Mutating a nanobody against an SseB C-terminal domain protein

The nanobody covers a surface formed by a helix, neighbouring strands and an acidic loop on its target, an SseB protein C-terminal domain-containing protein from Pseudomonadaceae. All structures and outcomes here come from computation, and none from experiment.

Target sequence: MSSTIHSTHYADSPDLALAALRHPTLEQALSSACAQLAVREAYLAALRDPAIGPQPRLLLAISGADVRGQRRLAALVAELLPDEVELDLIELADDNLSRAVRERCQAFYCA

Starting nanobody: QVQLQESGGGLVQPGGSLRLSCAASGTIFSFISMGWYRQAPGKERELVASIGFTGKARYAESVEGRFTISRDNVKNTLYLQMNSLKPEDTAMYYCRDFYGTSWGQGTQVTVSS

Co-folded model of the target and the binder:
């Protein structure tokens, strides 16, 4: 039995790499911003992939917003998180990671 | 699609300095963590330094205090300033976002007297 060591997208990784995250305070703050920024859907997830490092990462996955809106959302999350928490923001697309996010996580915002 | 091109490697004496650059073309890389990796002959590729989109950097223990990663979101360029170089830093150096699908050619750093 082998696992993918050089997965380039987390959607190729086992289920252990992606977990839904619930953070009511952050979700509430982000939902207000999502409505103003024409976000269609938004998800929070915890991501762990040994191929990129041992520490878990926070993933904010969104659709609908343009680059300026994405930047504003990323900045808001960074203001609200402890310095030691790693954060990435992705735009949902037709790829394996995005499908895994939609399948395993519940959107905290839907327009 | 994002294309990444490493440059700035070379031959340097122990104690010397080099600055590596990683030029990104295509779409914006500023919301995703980026990293510098290295691979010496006969060894596994290892993460040397990473930087998130807010500018927070992390380093492998072997380079902390000597290397500095930075990013310029206007130029879409990632940098690695390497000071106090040691022979053990000799390797091919690569940049990549954490979700990338492929490696570039890399840039060779050789530290030798």
């Amino acid at each position: 039995m082998s696992s993918t060591i050089h997965s380039t997208h987390y959607a190729d990784s086992p289920d252990l790499a992606l977990a839904a995250l619930r953070h009511p305070t952050l979700e509430q703050a982000l939902s207000s911003a999502c409505a103003q920024l024409a976000v269609r859907e938004a998800y929070l997830a915890a991501l762990r992939d040994p191929a990129i490092g041992p520490q878990p990462r926070l993933l904010l996955a969104i659709s609908g917003a343009d680059v300026r809106g994405q930047r504003r959302l990323a900045a808001l999350v960074a203001e609200l998180l402890p310095d030691e928490v790693e954060l990435d923001l992705i735009e949902l697309a037709d790829d394996n990671l995005s499908r895994a996010v939609r399948e395993r996580c519940q959107a905290f915002y839907c327009a | 699609q994002v294309q990444l091109q490493e440059s700035g490697g070379g031959l340097v004496q122990p104690g010397g300095s080099l600055r590596l650059s990683c030029a990104a073309s295509g779409t914006i890389f500023s919301f995703i963590s980026m990293g510098w990796y290295r691979q010496a002959p006969g060894k596994e590729r290892e993460l040397v330094a990473s930087i998130g989109f807010t500018g927070k950097a992390r380093y492998a223990e072997s380079v902390e205090g000597r290397f500095t990663i930075s990013r310029d979101n206007v130029k879409n360029t990632l940098y690695l300033q390497m000071n106090s170089l040691k022979p053990e830093d000799t390797a091919m150096y690569y940049c990549r976002d954490f979700y990338g699908t492929s490696w570039g050619q890399g840039t060779q750093v050789t530290v030798s007297s």

Residues are numbered sequentially along each chain, not by an antibody scheme. Each mutant is made from the running best and compared with it.

The first mutant has valine in place of Ile28 and threonine in place of Phe31, both in CDR1, and comes out ahead in the prediction. Val28 reaches the target's Val67, where isoleucine had no steady contact. Thr31 gives up a backbone hydrogen bond to target Leu89 but bonds to Gln70 on the helix. The binder shifts, and neither mutation can be credited alone. Both carry forward.

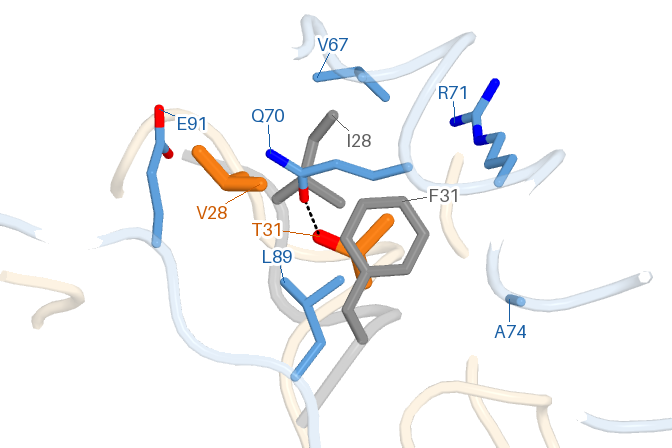
Thr31 and Val28 near target Val67, Gln70 and Arg71, with old side chains gray, new ones orange and target residues blue. Only one of the repeated predictions is pictured each time, with dashes for its possible hydrogen bonds; the text goes by what most predictions agree on, which may be fewer bonds.

With threonine in place of Lys56 in CDR2, the design comes out behind. Lysine formed a salt bridge with the target's Asp83, whereas the short, neutral threonine only grazes target Glu86. Losing a positive charge beside this acidic loop is a likely cause.

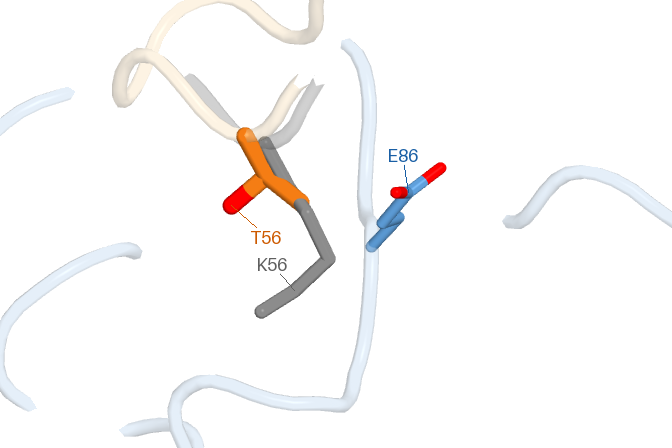
Threonine in place of Lys56 near target Glu86, with the old binder laid onto the new pose.

Isoleucine in place of Val28, with leucine in place of Thr31, falls behind in the prediction. The starting backbone bond to target Leu89 returns, but the contact with target Val67 goes, and leucine has no hydroxyl to offer target Gln70. The smaller pair appears to suit the helix better.

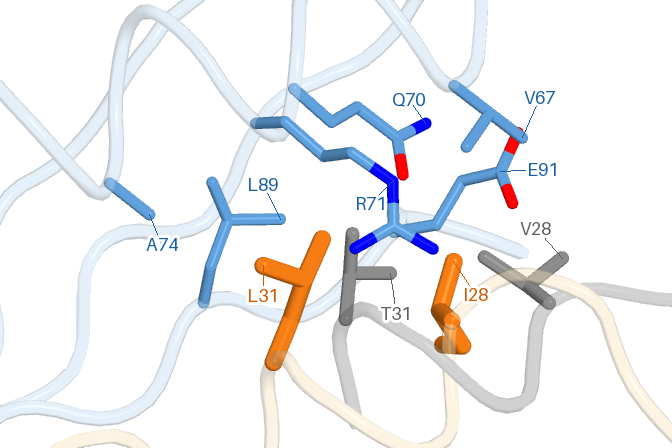
Leu31 and Ile28 near target Val67, Gln70, Arg71 and Leu89.

A CDR3 mutant with glutamine in place of Arg96 and glycine in place of Tyr99 comes out far behind, and cannot be placed reliably on the target. Arg96 made only faint contact. Tyr99 lay among the target's Leu47, Ile52, Leu59, Ile90 and Leu97 and hydrogen-bonded to its Asp88. Emptying that hydrophobic site is the likelier cause, though it is not tested alone.

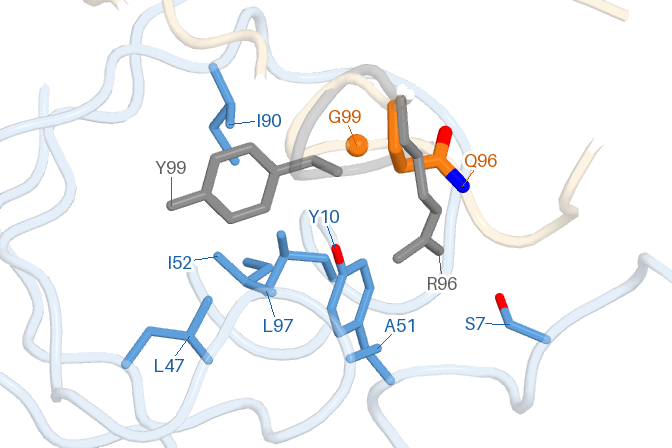
Gly99 and Gln96, laid onto the earlier pose, near target Leu47, Ala51, Ile52 and Ile90.

Asparagine in place of Phe53 in CDR2 leaves the design behind in the prediction. The ring rested between helix and strand, against the target's Leu73, Ala74, Leu87 and Leu89. Asparagine offers a hydrogen bond to the backbone of target Leu87, apparently a poor exchange for covering that greasy patch.

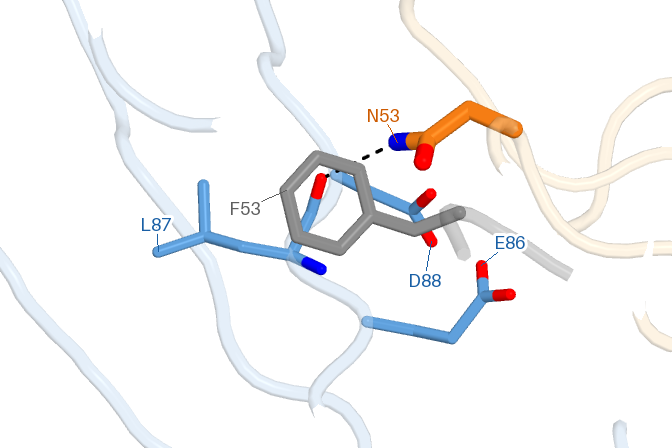
Asparagine in place of Phe53 near target Glu86, Leu87 and Asp88, with the old binder laid onto the new pose.

Histidine in place of Lys56 and aspartate in place of Arg58 together come out behind. The CDR2 salt bridges to target Asp83 and Glu86 both disappear. His56 leans on that glutamate, while Asp58 finds no lasting partner, plausibly because its charge is unwelcome near an acidic loop.

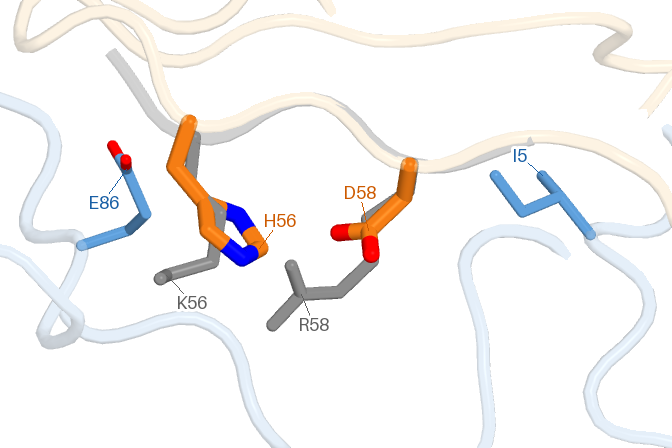
His56 and Asp58 near target Glu86, with the old binder laid onto the new pose.

The mutant with arginine in place of Phe53 and histidine in place of Arg58 also comes out behind. Arg53 bonds to the backbone of target Val85 instead of covering the hydrophobic patch. His58 loses the salt bridge to target Glu86 and merely brushes target Pro54. Either loss could matter.

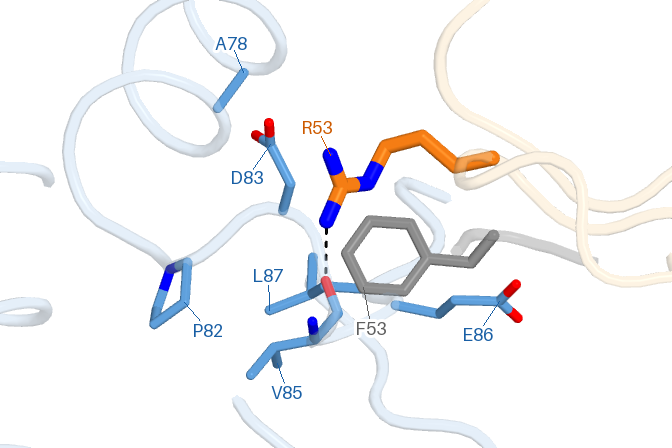
Arginine in place of Phe53 near target Val85, Glu86 and Leu87, with the old binder laid onto the new pose.

In CDR3, glycine in place of Phe98 and glutamate in place of Thr101 put the design behind in the prediction. Glycine cannot reproduce the ring's packing against target Ile52 and Arg57. Glu101 gains a hydrogen bond to target Asn96, but the binder shifts, bringing its Arg58 near the like charge of target Arg57.

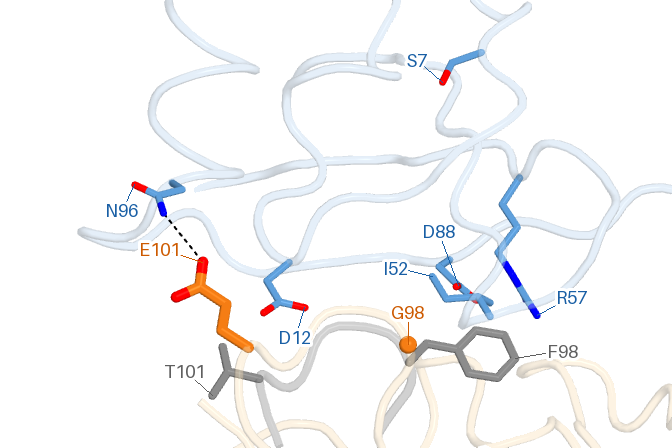
Glu101 and Gly98 near target Ile52, Arg57 and Asn96.

Proline in place of Thr101 comes out ahead. Threonine skimmed the target's Ser7, while proline rests against its Thr4. As the binder shifts, Ser50 hydrogen-bonds to target Glu86, Phe53 pairs backbones with target Leu87, and Arg58 loses its salt bridge. Proline's rigid ring may help by seating the binder differently. This becomes the running best.

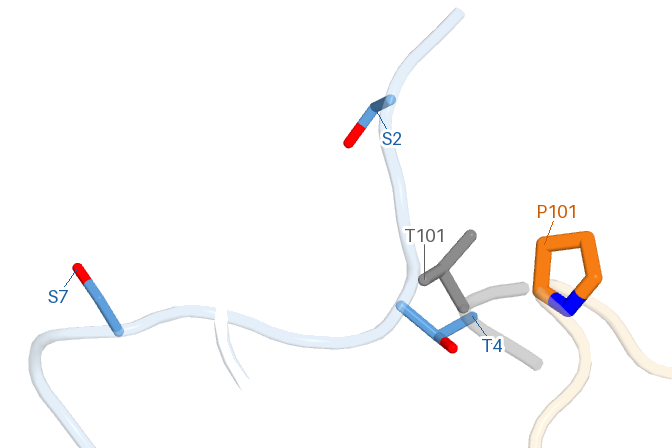
Proline in place of Thr101 near target Ser2, Thr4 and Ser7.

With glutamine in place of Ser50 and asparagine in place of Arg58, the mutant is behind in the prediction. Gln50 keeps serine's bond to target Glu86 and adds one to target Arg57. However, Asn58 lacks arginine's bonds to the backbone of target Asp83 and Glu84, and the backbone pairing of binder Phe53 is lost. A new hydrogen bond does not guarantee a gain.

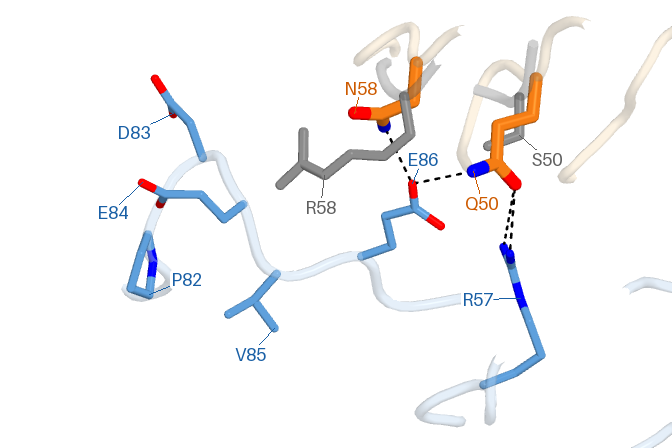
Asn58 and Gln50 near target Arg57, Asp83, Glu84 and Glu86.

Tryptophan in place of Arg58, combined with leucine in place of Tyr99, comes out far behind, with no dependable binding position. Tryptophan cannot copy arginine's bonding to the acidic loop. Leucine is hydrophobic but lacks tyrosine's reach and its hydroxyl for target Asp88. Suspicion falls again on losing Tyr99, although the bulky tryptophan may contribute.

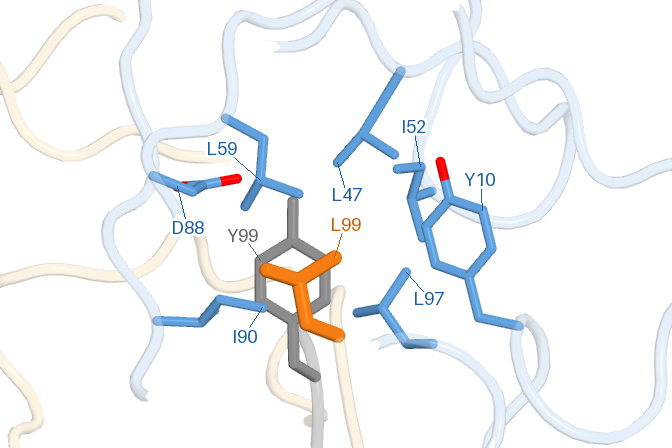
Leucine in place of Tyr99 near target Ile52, Leu59, Asp88, Ile90 and Leu97.

Lysine in place of Arg58 comes out level. It still touches target Glu86 but drops the bonds to the backbone of target Asp83 and Glu84, which suggests these matter little. Arginine stays.

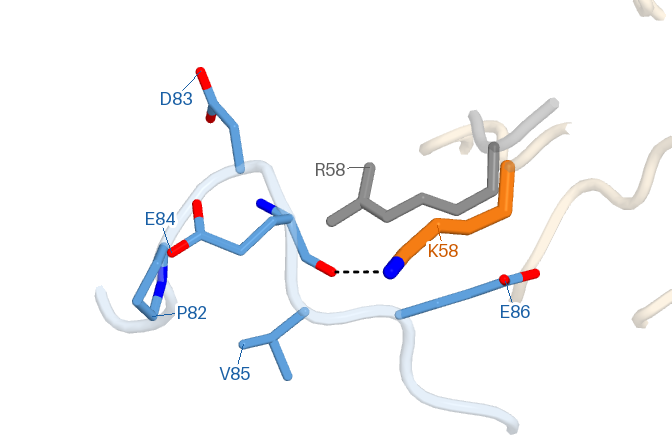
Lysine in place of Arg58 near target Asp83, Glu84 and Glu86.

Isoleucine in place of Phe53 also makes about no difference to the prediction. It loses the target's Leu73 and Val77 but keeps its Ala74, Leu87 and Leu89, along with the backbone pairing. Given the asparagine and arginine mutants, hydrophobic bulk seems more important here than an aromatic ring. Phenylalanine is retained.

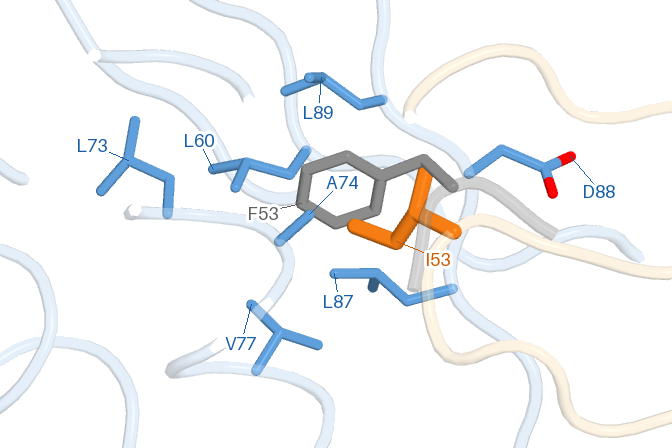
Isoleucine in place of Phe53 near target Leu73, Ala74, Val77, Leu87 and Leu89.

Glutamate in place of Pro101 sends the design far behind in the prediction. The contact moves from target Thr4 to Thr8, and the binder shifts, breaking the bonds from its Thr31 to target Gln70 and its Ser50 to target Glu86. A negative charge may disturb the overall fit, but the local contacts do not explain so large a drop.

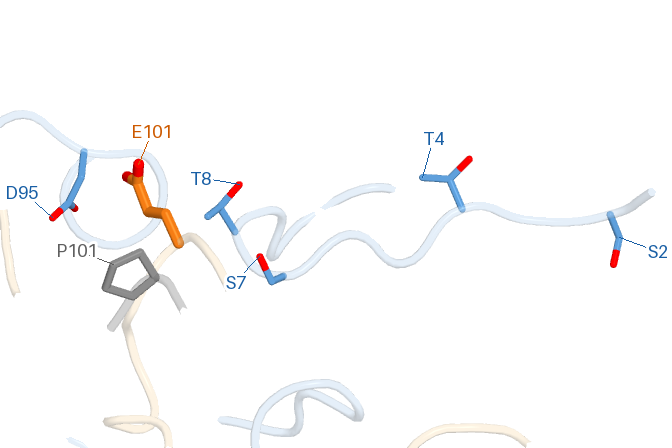
Glutamate in place of Pro101 near target Thr4, Thr8 and Asp95.

With lysine in place of Pro101, the mutant comes out about even and is not kept. Lysine holds no steady target contact, so neither touching target Thr4 nor proline's rigidity appears essential. Why both fare better than threonine remains unclear.

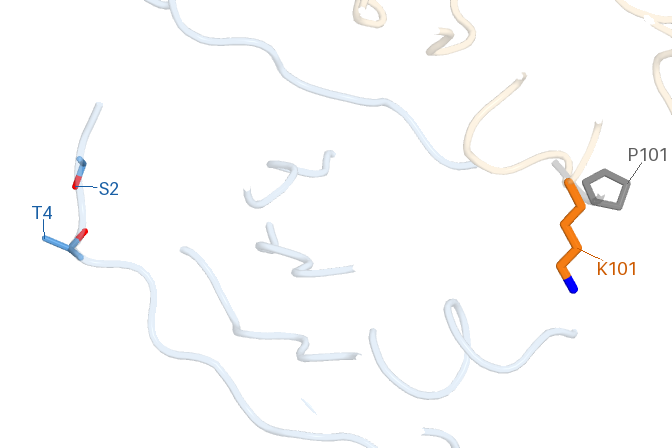
Lysine in place of Pro101 near target Ser2 and Thr4.

Isoleucine in place of Val28 and serine in place of Arg58 finish level in the prediction. This time Ile28 keeps the contact with target Val67. Ser58 trades arginine's bonds to the loop backbone for one to target Glu86, and binder Lys56 loses its salt bridge. Position 58 seems not to need a positive charge in this pose. The running best is unchanged.

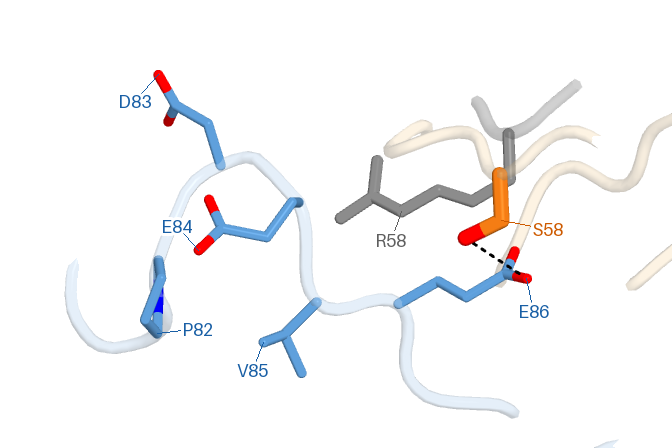
Serine in place of Arg58 near target Asp83, Glu84 and Glu86.

Leucine in place of Arg58, with methionine in place of Phe98, comes out ahead, and both are kept. Leu58 sheds arginine's hydrogen bonds and only brushes target Arg57 and Glu84. Met98 stays against target Arg57 but leaves target Ile52. Elsewhere, binder Leu47 meets target Pro54, Ser50 switches to target Arg57, and the Phe53 backbone bonds to target Glu86. The gain may lie in these adjustments and cannot be assigned to either mutation.

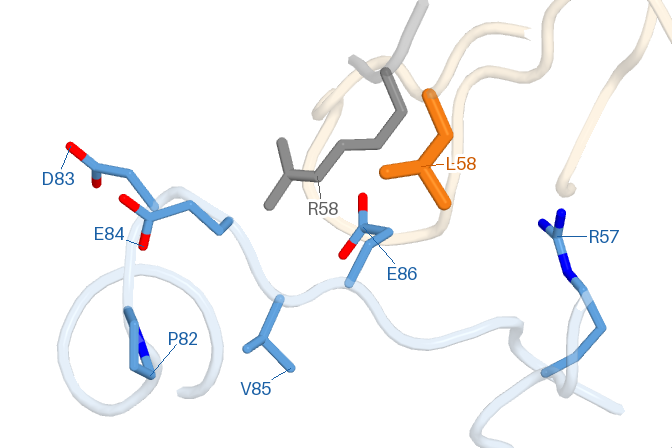
Leucine in place of Arg58 near target Arg57, Glu84 and Glu86.

The best design overall carries Val28, Thr31, Leu58, Met98 and Pro101. It comes out far ahead of the start in the prediction, with a confidently modelled interface.

Final nanobody: QVQLQESGGGLVQPGGSLRLSCAASGTVFSTISMGWYRQAPGKERELVASIGFTGKALYAESVEGRFTISRDNVKNTLYLQMNSLKPEDTAMYYCRDMYGPSWGQGTQVTVSS

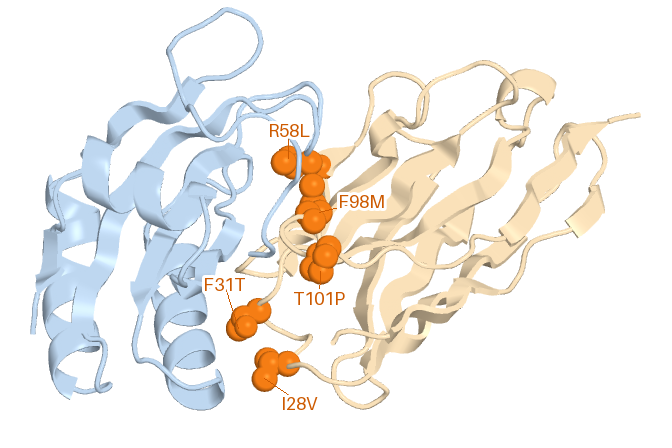
The final complex, with the target pale blue, the binder pale orange and the side chains that differ from the start as orange spheres.

For this target, the predictions favor hydrophobic anchors bordered by polar contacts. Binder position 53 needs a bulky nonpolar side chain, phenylalanine or isoleucine, against target Ala74, Leu87 and Leu89. Tyr99 fills the site by target Ile52, Leu59, Ile90 and Leu97 while bonding to target Asp88, and both double mutants that remove it fall far behind. Along the helix, the favored pair is Val28 against target Val67 and Thr31 bonded to target Gln70. Lys56 suits the acidic loop, where the CDR2 backbone and binder Thr54 also bond to target Glu86.

Position 58 is more permissive, accepting lysine or, alongside other mutations, serine or leucine. Position 98 does well with phenylalanine or methionine against target Arg57, and position 101 with proline or lysine. The predictions argue against polar residues at 53, threonine at 56 and glutamate at 101 and, on the weaker evidence of paired mutations, against replacing Tyr99, aspartate at 58 and glycine at 98.